# Varying a nanobody against fluorescence recovery protein

The starting design is a nanobody that sits against a largely helical patch of fluorescence recovery protein from Pseudanabaena.

Target sequence: MQVMNAGWTQVEEEVARKAFDIAYKREINALIDSVRSKASCLNEIEDMWHLHDFLSVKRHEVDGRYDYNLPMLVFVFAGLIKDGWITVNELEGLNSDKIAKIMALSYM

Starting nanobody: EVQLVESGGGLVQPGRSLTLSCAASGFTISSYLLGWYRQAPGKQRELVAAIVDDLTAYADSVKGRFTISRDNAKNSIYLQMNSLRPEDTALYYCAAKDFYSADDYWGQGTQVTVSS

This is the structural model for those sequences.
């Protein structure tokens, strides 16, 4: 019998951690690219305040999205797939019930 | 025929509570992904709460105030809404989604209005 942590085997946890970290890196890199683009187009002080507001919103969204909590990971991965930060192939190694739930949730 | 029928909406004062019910017929909810959505005028429909197996998730705006549940024996889904705020005003829908198909089922919606 495999050792389970909140319904996840050790192998599944390794897959999940890798996919979670890759998604975070991709989203942060895209955010950095957005900031560079916006910064290159600053003309007025109001553009600076809009950039500040943009970053404030983005920080909140990222902090809320990336919470590594095994019971909740099917919901996290569903959102990441829906938003295009990972693909289902990058979750290969999770059991088929988890994959089916994640994919169904991504279309909710 | 497959149906989801919401009930329990209404006009309530801020800070009060309301329980929405969703009765399913024509299919068994126990093998579906279940959710409550809401749509305020001029806004996109948003997922409020979801339940799969014994796992639940909530939109940030309702965490700690709303609770989704199901009763498989009554083939029904519930949304307990506590500490209601004016921004919770919306048409609330229940939905059920199969794991492996594109089939999903939606109710007609029940209006919740939170106002003094």
């Amino acid at each position: 019998m495999q050792v389970m942590n909140a319904g996840w085997t050790q192998v599944e946890e390794e897959v999940a951690r890798k996919a979670f970290d890759i998604a975070y890196k991709r989203e942060i890199n895209a955010l950095i690219d957005s900031v560079r683009s916006k910064a290159s187009c600053l003309n007025e002080i109001e553009d600076m305040w809009h950039l500040h507001d943009f970053l404030s919103v983005k920080r909140h969204e990222v902090d809320g999205r990336y919470d590594y909590n095994l019971p909740m990971l099917v919901f996290v991965f569903a959102g990441l797939i829906k938003d295009g930060w990972i693909t289902v192939n990058e979750l290969e190694g999770l059991n088929s019930d988890k994959i089916a739930k994640i994919m169904a949730l991504s279309y909710m | 025929e497959v149906q989801l029928v919401e009930s329990g909406g209404g006009l309530v004062q801020p800070g009060r509570s309301l329980t929405l019910s969703c009765a399913a017929s024509g299919f068994t909810i126990s093998s579906y992904l279940l959710g409550w959505y809401r749509q305020a005028p001029g806004k996109q429909r948003e997922l409020v709460a979801a339940i799969v197996d014994d796992l639940t998730a909530y939109a940030d705006s309702v965490k700690g105030r709303f609770t989704i549940s199901r009763d498989n024996a009554k083939n029904s889904i519930y949304l307990q809404m506590n500490s209601l705020r004016p921004e919770d005003t919306a048409l609330y829908y229940c939905a059920a989604k199969d794991f492996y198909s594109a089939d999903d089922y939606w109710g007609q919606g029940t209006q919740v209005t939170v106002s003094s």

All structures and binding effects here are computed, not measured. Numbering is sequential along each chain, with no antibody scheme applied.

The binder's L33, in CDR1, rests against target A104, L105 and M108. In CDR2, V52, L55 and A57 gather around target F75, and D53 forms a salt bridge with target K101. CDR3 lies along target A100, K101 and A104. Each trial alters the best design so far, called the parent sequence.

## D53→S

Binder D53 pairs with target K101. Is the D53→S variant predicted to bind worse than the parent sequence?

Yes, it is worse, and it has no reliable modelled position. Serine is uncharged, so losing the salt bridge is the likely cost.

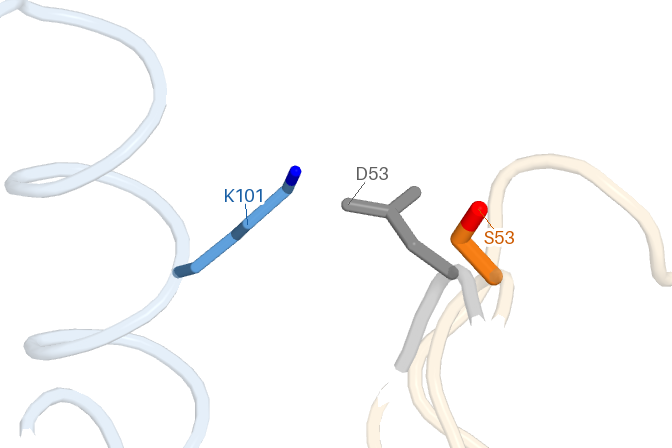
D53→S overlaid on the parent pose near target K101, with the old side chain gray, the new one orange and the target blue. Dashes in these pictures mark polar contacts in a single prediction; the text goes by what most predictions agree on, which may be fewer bonds.

## D53→E and A57→F

Binder D53 meets target K101, and A57 rests on target F75. Gain, loss or no change from lengthening both side chains?

A predicted loss, with the placement uncertain. Glutamate keeps the charge, so its extra reach or the bulk of phenylalanine may be responsible.

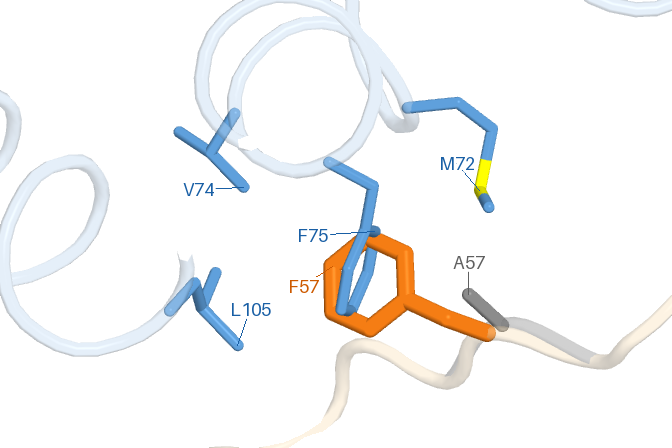
A57→F overlaid on the parent pose, with target M72, V74, F75 and L105.

## Y100→N

Binder Y100 lies against target A100. Would Y100→N be a step backward?

Yes, predicted binding worsens. The new contacts are unresolved, but small, polar asparagine probably covers the alanine less well than a ring does.

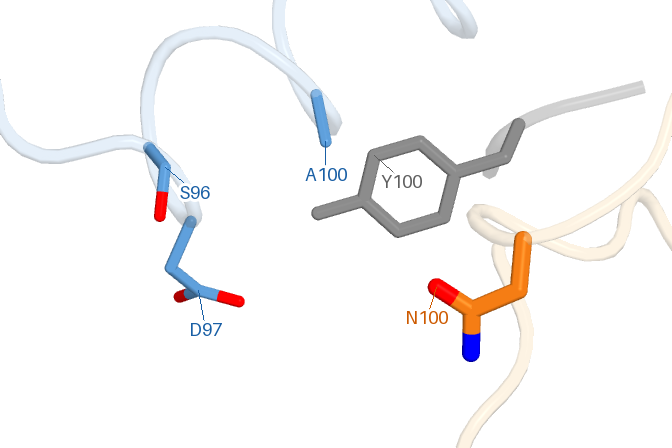
Y100→N beside target S96, D97 and A100.

## K97→D and F99→W

Binder K97 touches target A104, and F99 touches target K101. Is this variant expected to bind less well?

Yes, and no dependable pose emerges. Either the charge reversal or the larger ring could be at fault.

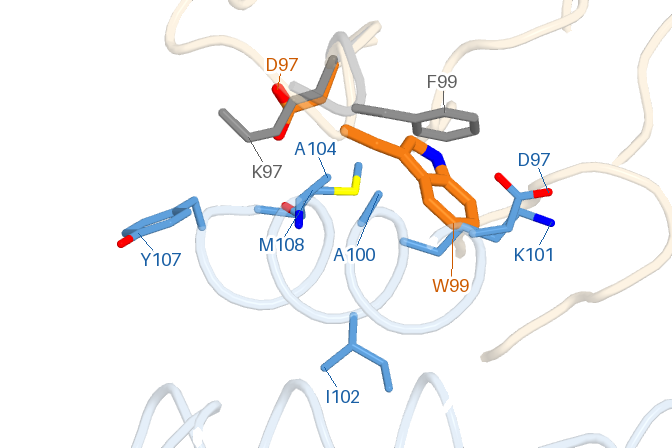
K97→D and F99→W overlaid on the parent pose, near target K101, A104 and Y107.

## D53→P and Y100→F

Binder D53 bridges to target K101, while Y100 covers target A100. Do these changes bring gain, loss or neither?

Loss, by prediction, and the geometry is unclear. Proline removes the charge and constrains the loop, while phenylalanine lacks tyrosine's hydroxyl. Either might matter.

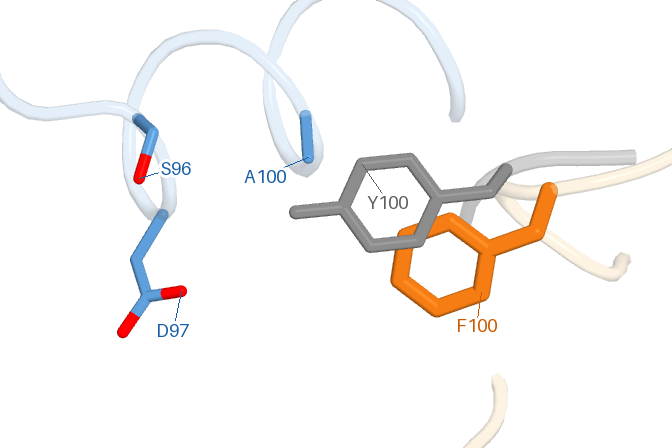
Y100→F overlaid on the parent pose, with target S96, D97 and A100.

## L55→D and D98→F

Binder L55 nestles against target P71 and F75, whereas D98 only grazes target A104. Would this pair set the binder back?

Yes, computed binding weakens, with no settled placement. A carboxylate plausibly suits the nonpolar P71 and F75 poorly, though D98→F may contribute.

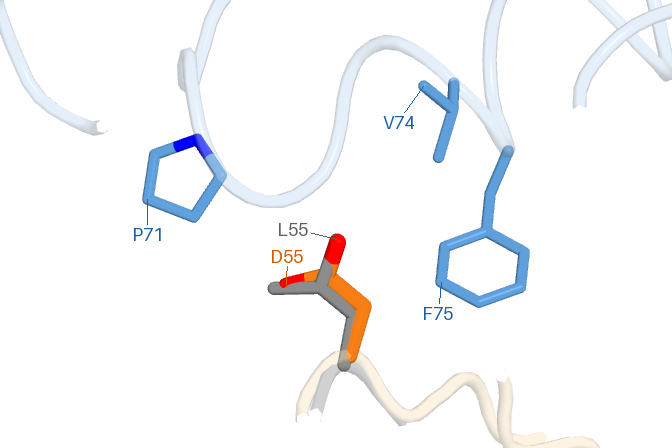
L55→D overlaid on the parent pose, with target P71, V74 and F75.

## L33→W and K97→F

Binder L33 contacts target A104, L105 and M108, and K97 shares A104. Is predicted binding worse with aromatic rings at both positions?

Yes, it is worse. The rings may crowd the target helix, but the pose is too uncertain to show this.

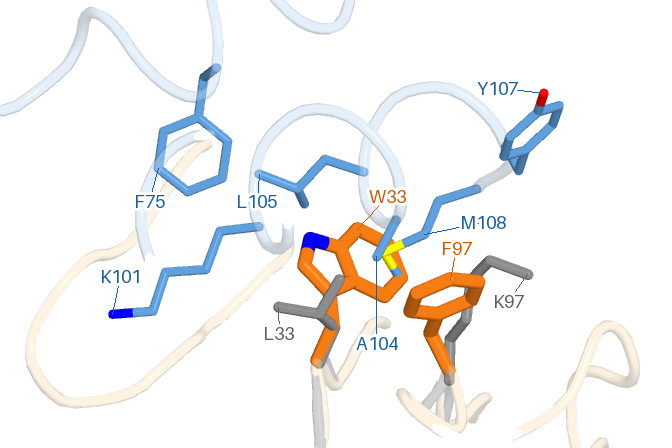
L33→W and K97→F overlaid on the parent pose, near target A104, L105, Y107 and M108.

## L55→F and D104→A

Binder L55 sits on target P71 and F75, while binder D104 has no consistent target partner. Gain, loss or no change?

A modelled loss, without a trustworthy pose. Phenylalanine may fit less well than leucine, or the alanine may alter the shape of CDR3.

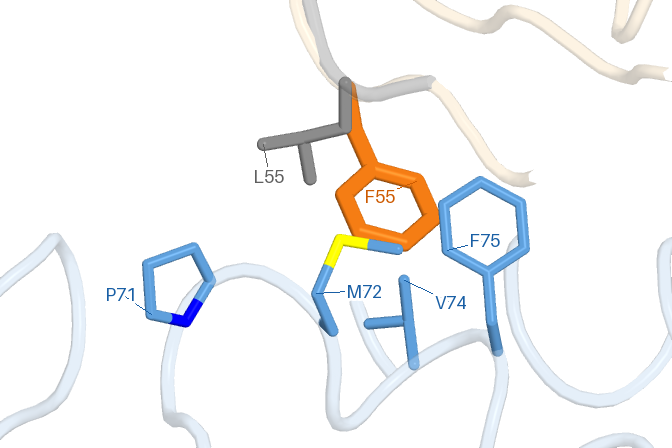
L55→F overlaid on the parent pose, with target P71, M72, V74 and F75.

## A57→N and F99→M

Binder A57 touches target F75, and F99 leans on target K101. Would replacing both be a step backward?

No, a predicted step forward, and both changes enter the parent sequence. N57 reaches target M72 as well as F75, while M99 stays against K101. Wider coverage by asparagine or a more adaptable fit by methionine could explain the gain, but neither is tested alone.

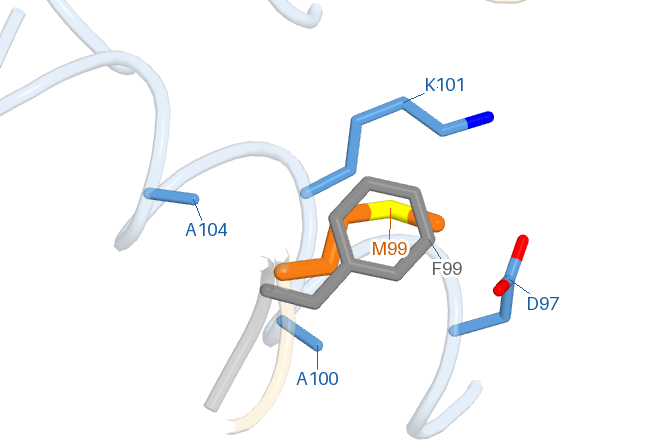
F99→M beside target D97, A100, K101 and A104.

## L55→D

Binder L55 covers target P71 and F75. Is L55→D alone predicted to bind worse than the new parent sequence?

Yes, far worse, and the binder cannot be placed reliably. Aspartate would have to shed water against a nonpolar surface with no compensating charge, a likely reason for the loss.

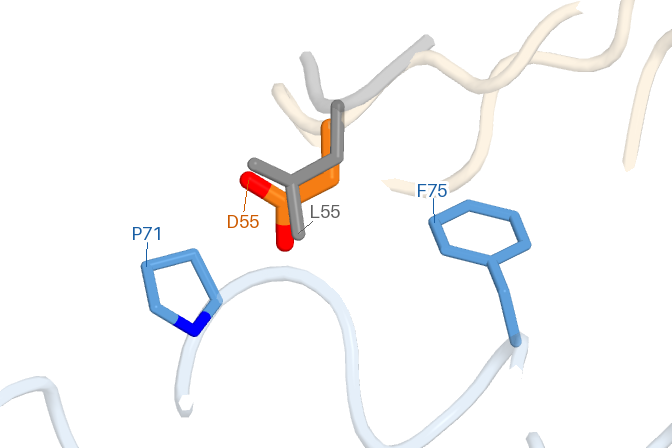
L55→D beside target P71 and F75.

## L55→F and K97→R

Binder L55 meets target P71 and F75, and K97 now lies against target A104 and Y107. Do these changes help, hurt or make no difference?

They hurt predicted binding greatly and leave the pose undetermined. Hydrophobicity and charge are preserved, which suggests that shape matters at one or both positions.

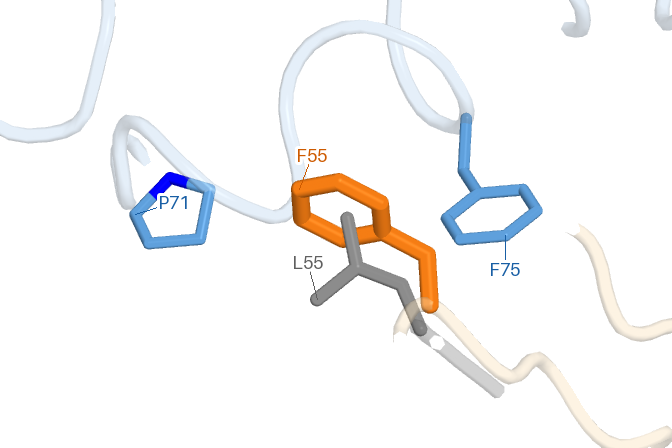
L55→F overlaid on the parent pose, with target P71 and F75.

## T56→S

Binder T56 only brushes target M72 and F75. Would removing its methyl group set the binder back?

No, computed binding improves, and S56 joins the parent sequence. Serine brushes the same residues, so the contacts do not explain the gain.

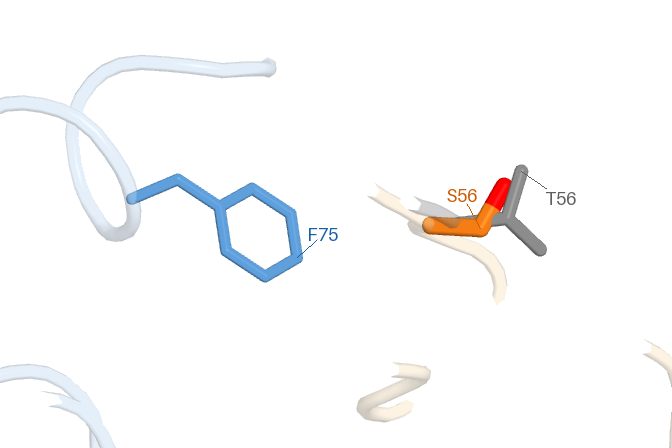
T56→S beside target F75.

## S56→D and N57→T

Binder S56 skims target M72 and F75, while N57 rests against both. Is this variant expected to be the weaker binder?

Yes, by far. D56 still skims both residues, but T57 keeps only F75, and binder L47 loses its contact with target M108. A charge beside nonpolar residues or a branched side chain at 57 may shift how the binder sits.

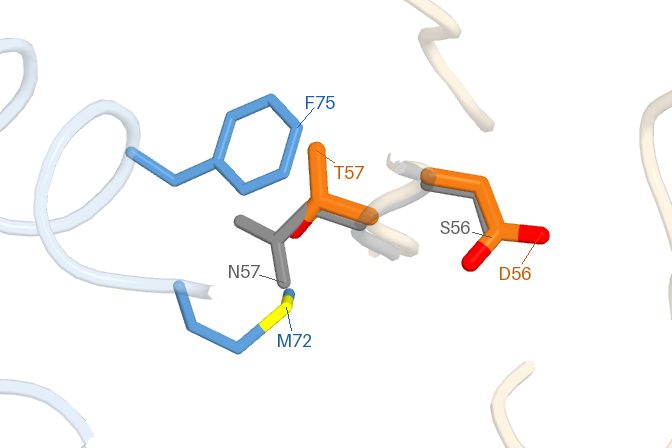
S56→D and N57→T beside target M72 and F75.

## L33→I and L34→F

In the parent sequence, binder L33 contacts target A104 and L105, and L34 scarcely reaches target M108. Gain, loss or no change?

A predicted gain, and both changes are carried forward. I33 touches target K101, A104, L105 and M108, while F34 remains marginal and binder M99 loses a contact with A104. Isoleucine's branching may fit the helix better, although F34 could help by supporting the loop.

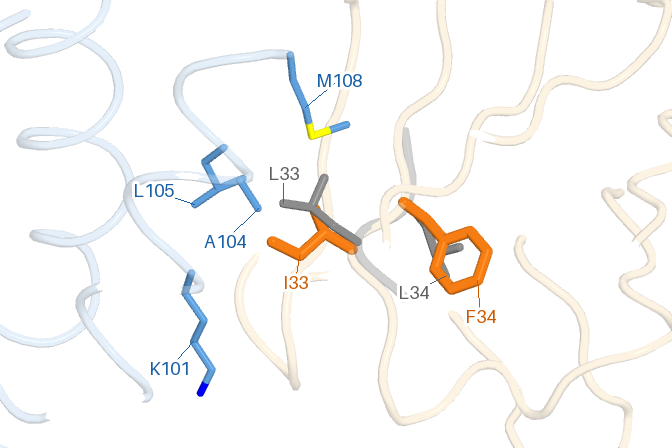
L33→I and L34→F beside target K101, A104, L105 and M108.

## F34→L and K97→A

Binder F34 grazes target M108, and K97 lies along target A104 and Y107. Would shrinking both be a step backward?

Yes, modelled binding worsens sharply. L34 has no lasting target contact, and A97 meets M108 instead of A104 and Y107. Binder V52 gains target L105, but L47 loses target M108 and L55 loses target F75. Removing lysine's long chain may unseat the interface, though the reversion at 34 could share the blame.

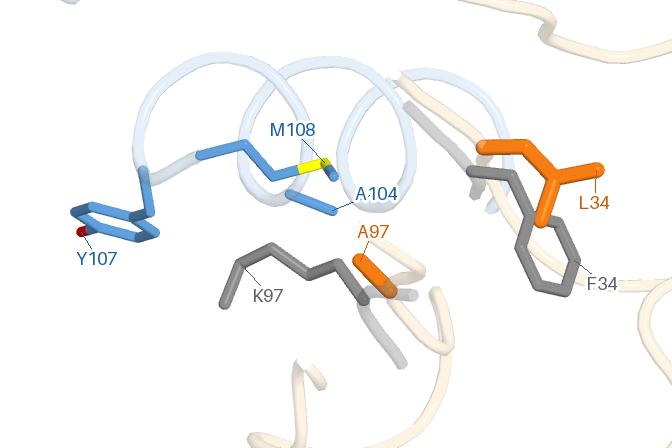
F34→L and K97→A beside target A104, Y107 and M108.

## D53→H and N57→Y

Binder D53 pairs with target K101, and N57 now rests on target F75. Is this variant predicted to bind worse than the parent sequence?

Yes, much worse, with no credible placement. Mostly neutral histidine would give up the salt bridge, and tyrosine may be too large beside F75.

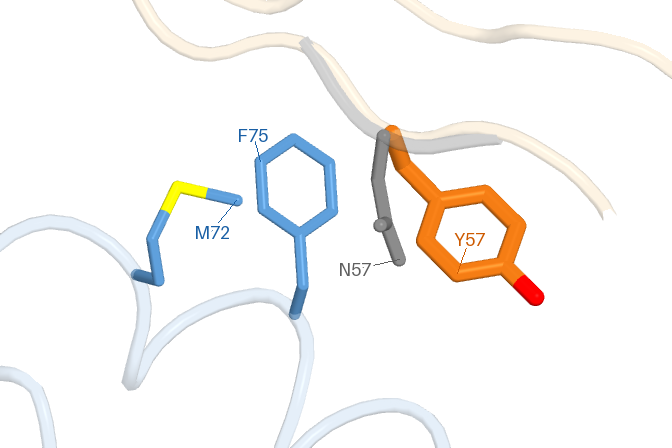
N57→Y overlaid on the parent pose, with target M72 and F75.

## K97→W

Binder K97 runs alongside target A104 and Y107. Gain, loss or no change from tryptophan?

A large predicted loss, with the new contacts unresolved. The site probably accommodates a slender, flexible chain better than a rigid double ring, and the lost charge may matter too.

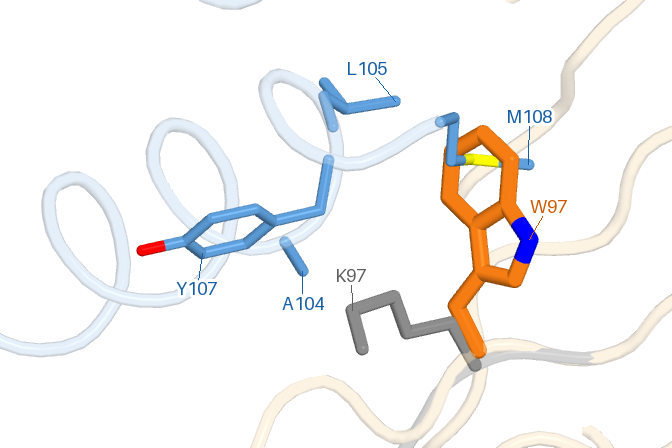
K97→W overlaid on the parent pose, with target A104, L105, Y107 and M108.

## What this target wants from a binder

The best variant in the series carries L33→I, L34→F, T56→S, A57→N and F99→M. It is predicted to bind far better than the starting design, with moderate confidence in its modelled interface.

Final nanobody: EVQLVESGGGLVQPGRSLTLSCAASGFTISSYIFGWYRQAPGKQRELVAAIVDDLSNYADSVKGRFTISRDNAKNSIYLQMNSLRPEDTALYYCAAKDMYSADDYWGQGTQVTVSS

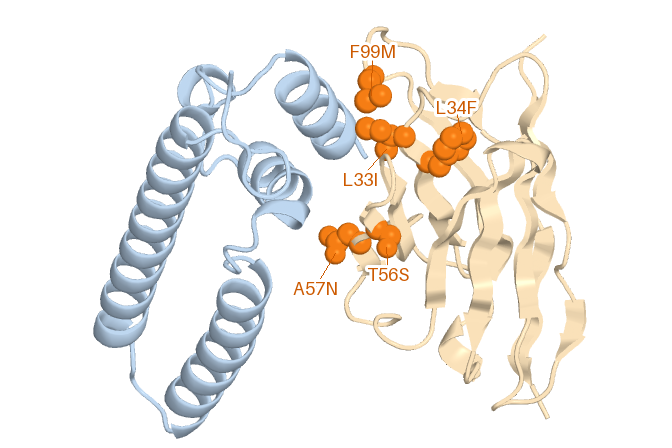
The whole final complex, with the target pale blue, the binder pale orange and side chains that differ from the start as orange spheres.

The predictions favor moderately sized nonpolar side chains over the target's hydrophobic patches. Binder L55 and V52 cover target F75, with L55 also reaching P71. Binder I33 spans target K101, A104, L105 and M108, while Y37, L47 and A50 help enclose M108. Small, neutral side chains are favored at binder 56 and 57, and long, flexible ones at 97 and 99, where lysine meets target A104 and Y107 and methionine meets K101. The evidence for I33, F34, N57 and M99 comes from paired changes.

The favored polar contacts are the salt bridge from binder D53 to target K101 and a hydrogen bond from binder Y100 to target D97, with the tyrosine ring covering A100. Binder D60 also forms a modelled hydrogen bond with target H60, though no trial tests it.

Single changes argue against an acid at binder 55, tryptophan at 97, and losing the charge at 53 or the ring at 100. Paired changes also suggest, less firmly, avoiding aromatic bulk at 33, 55 and 57.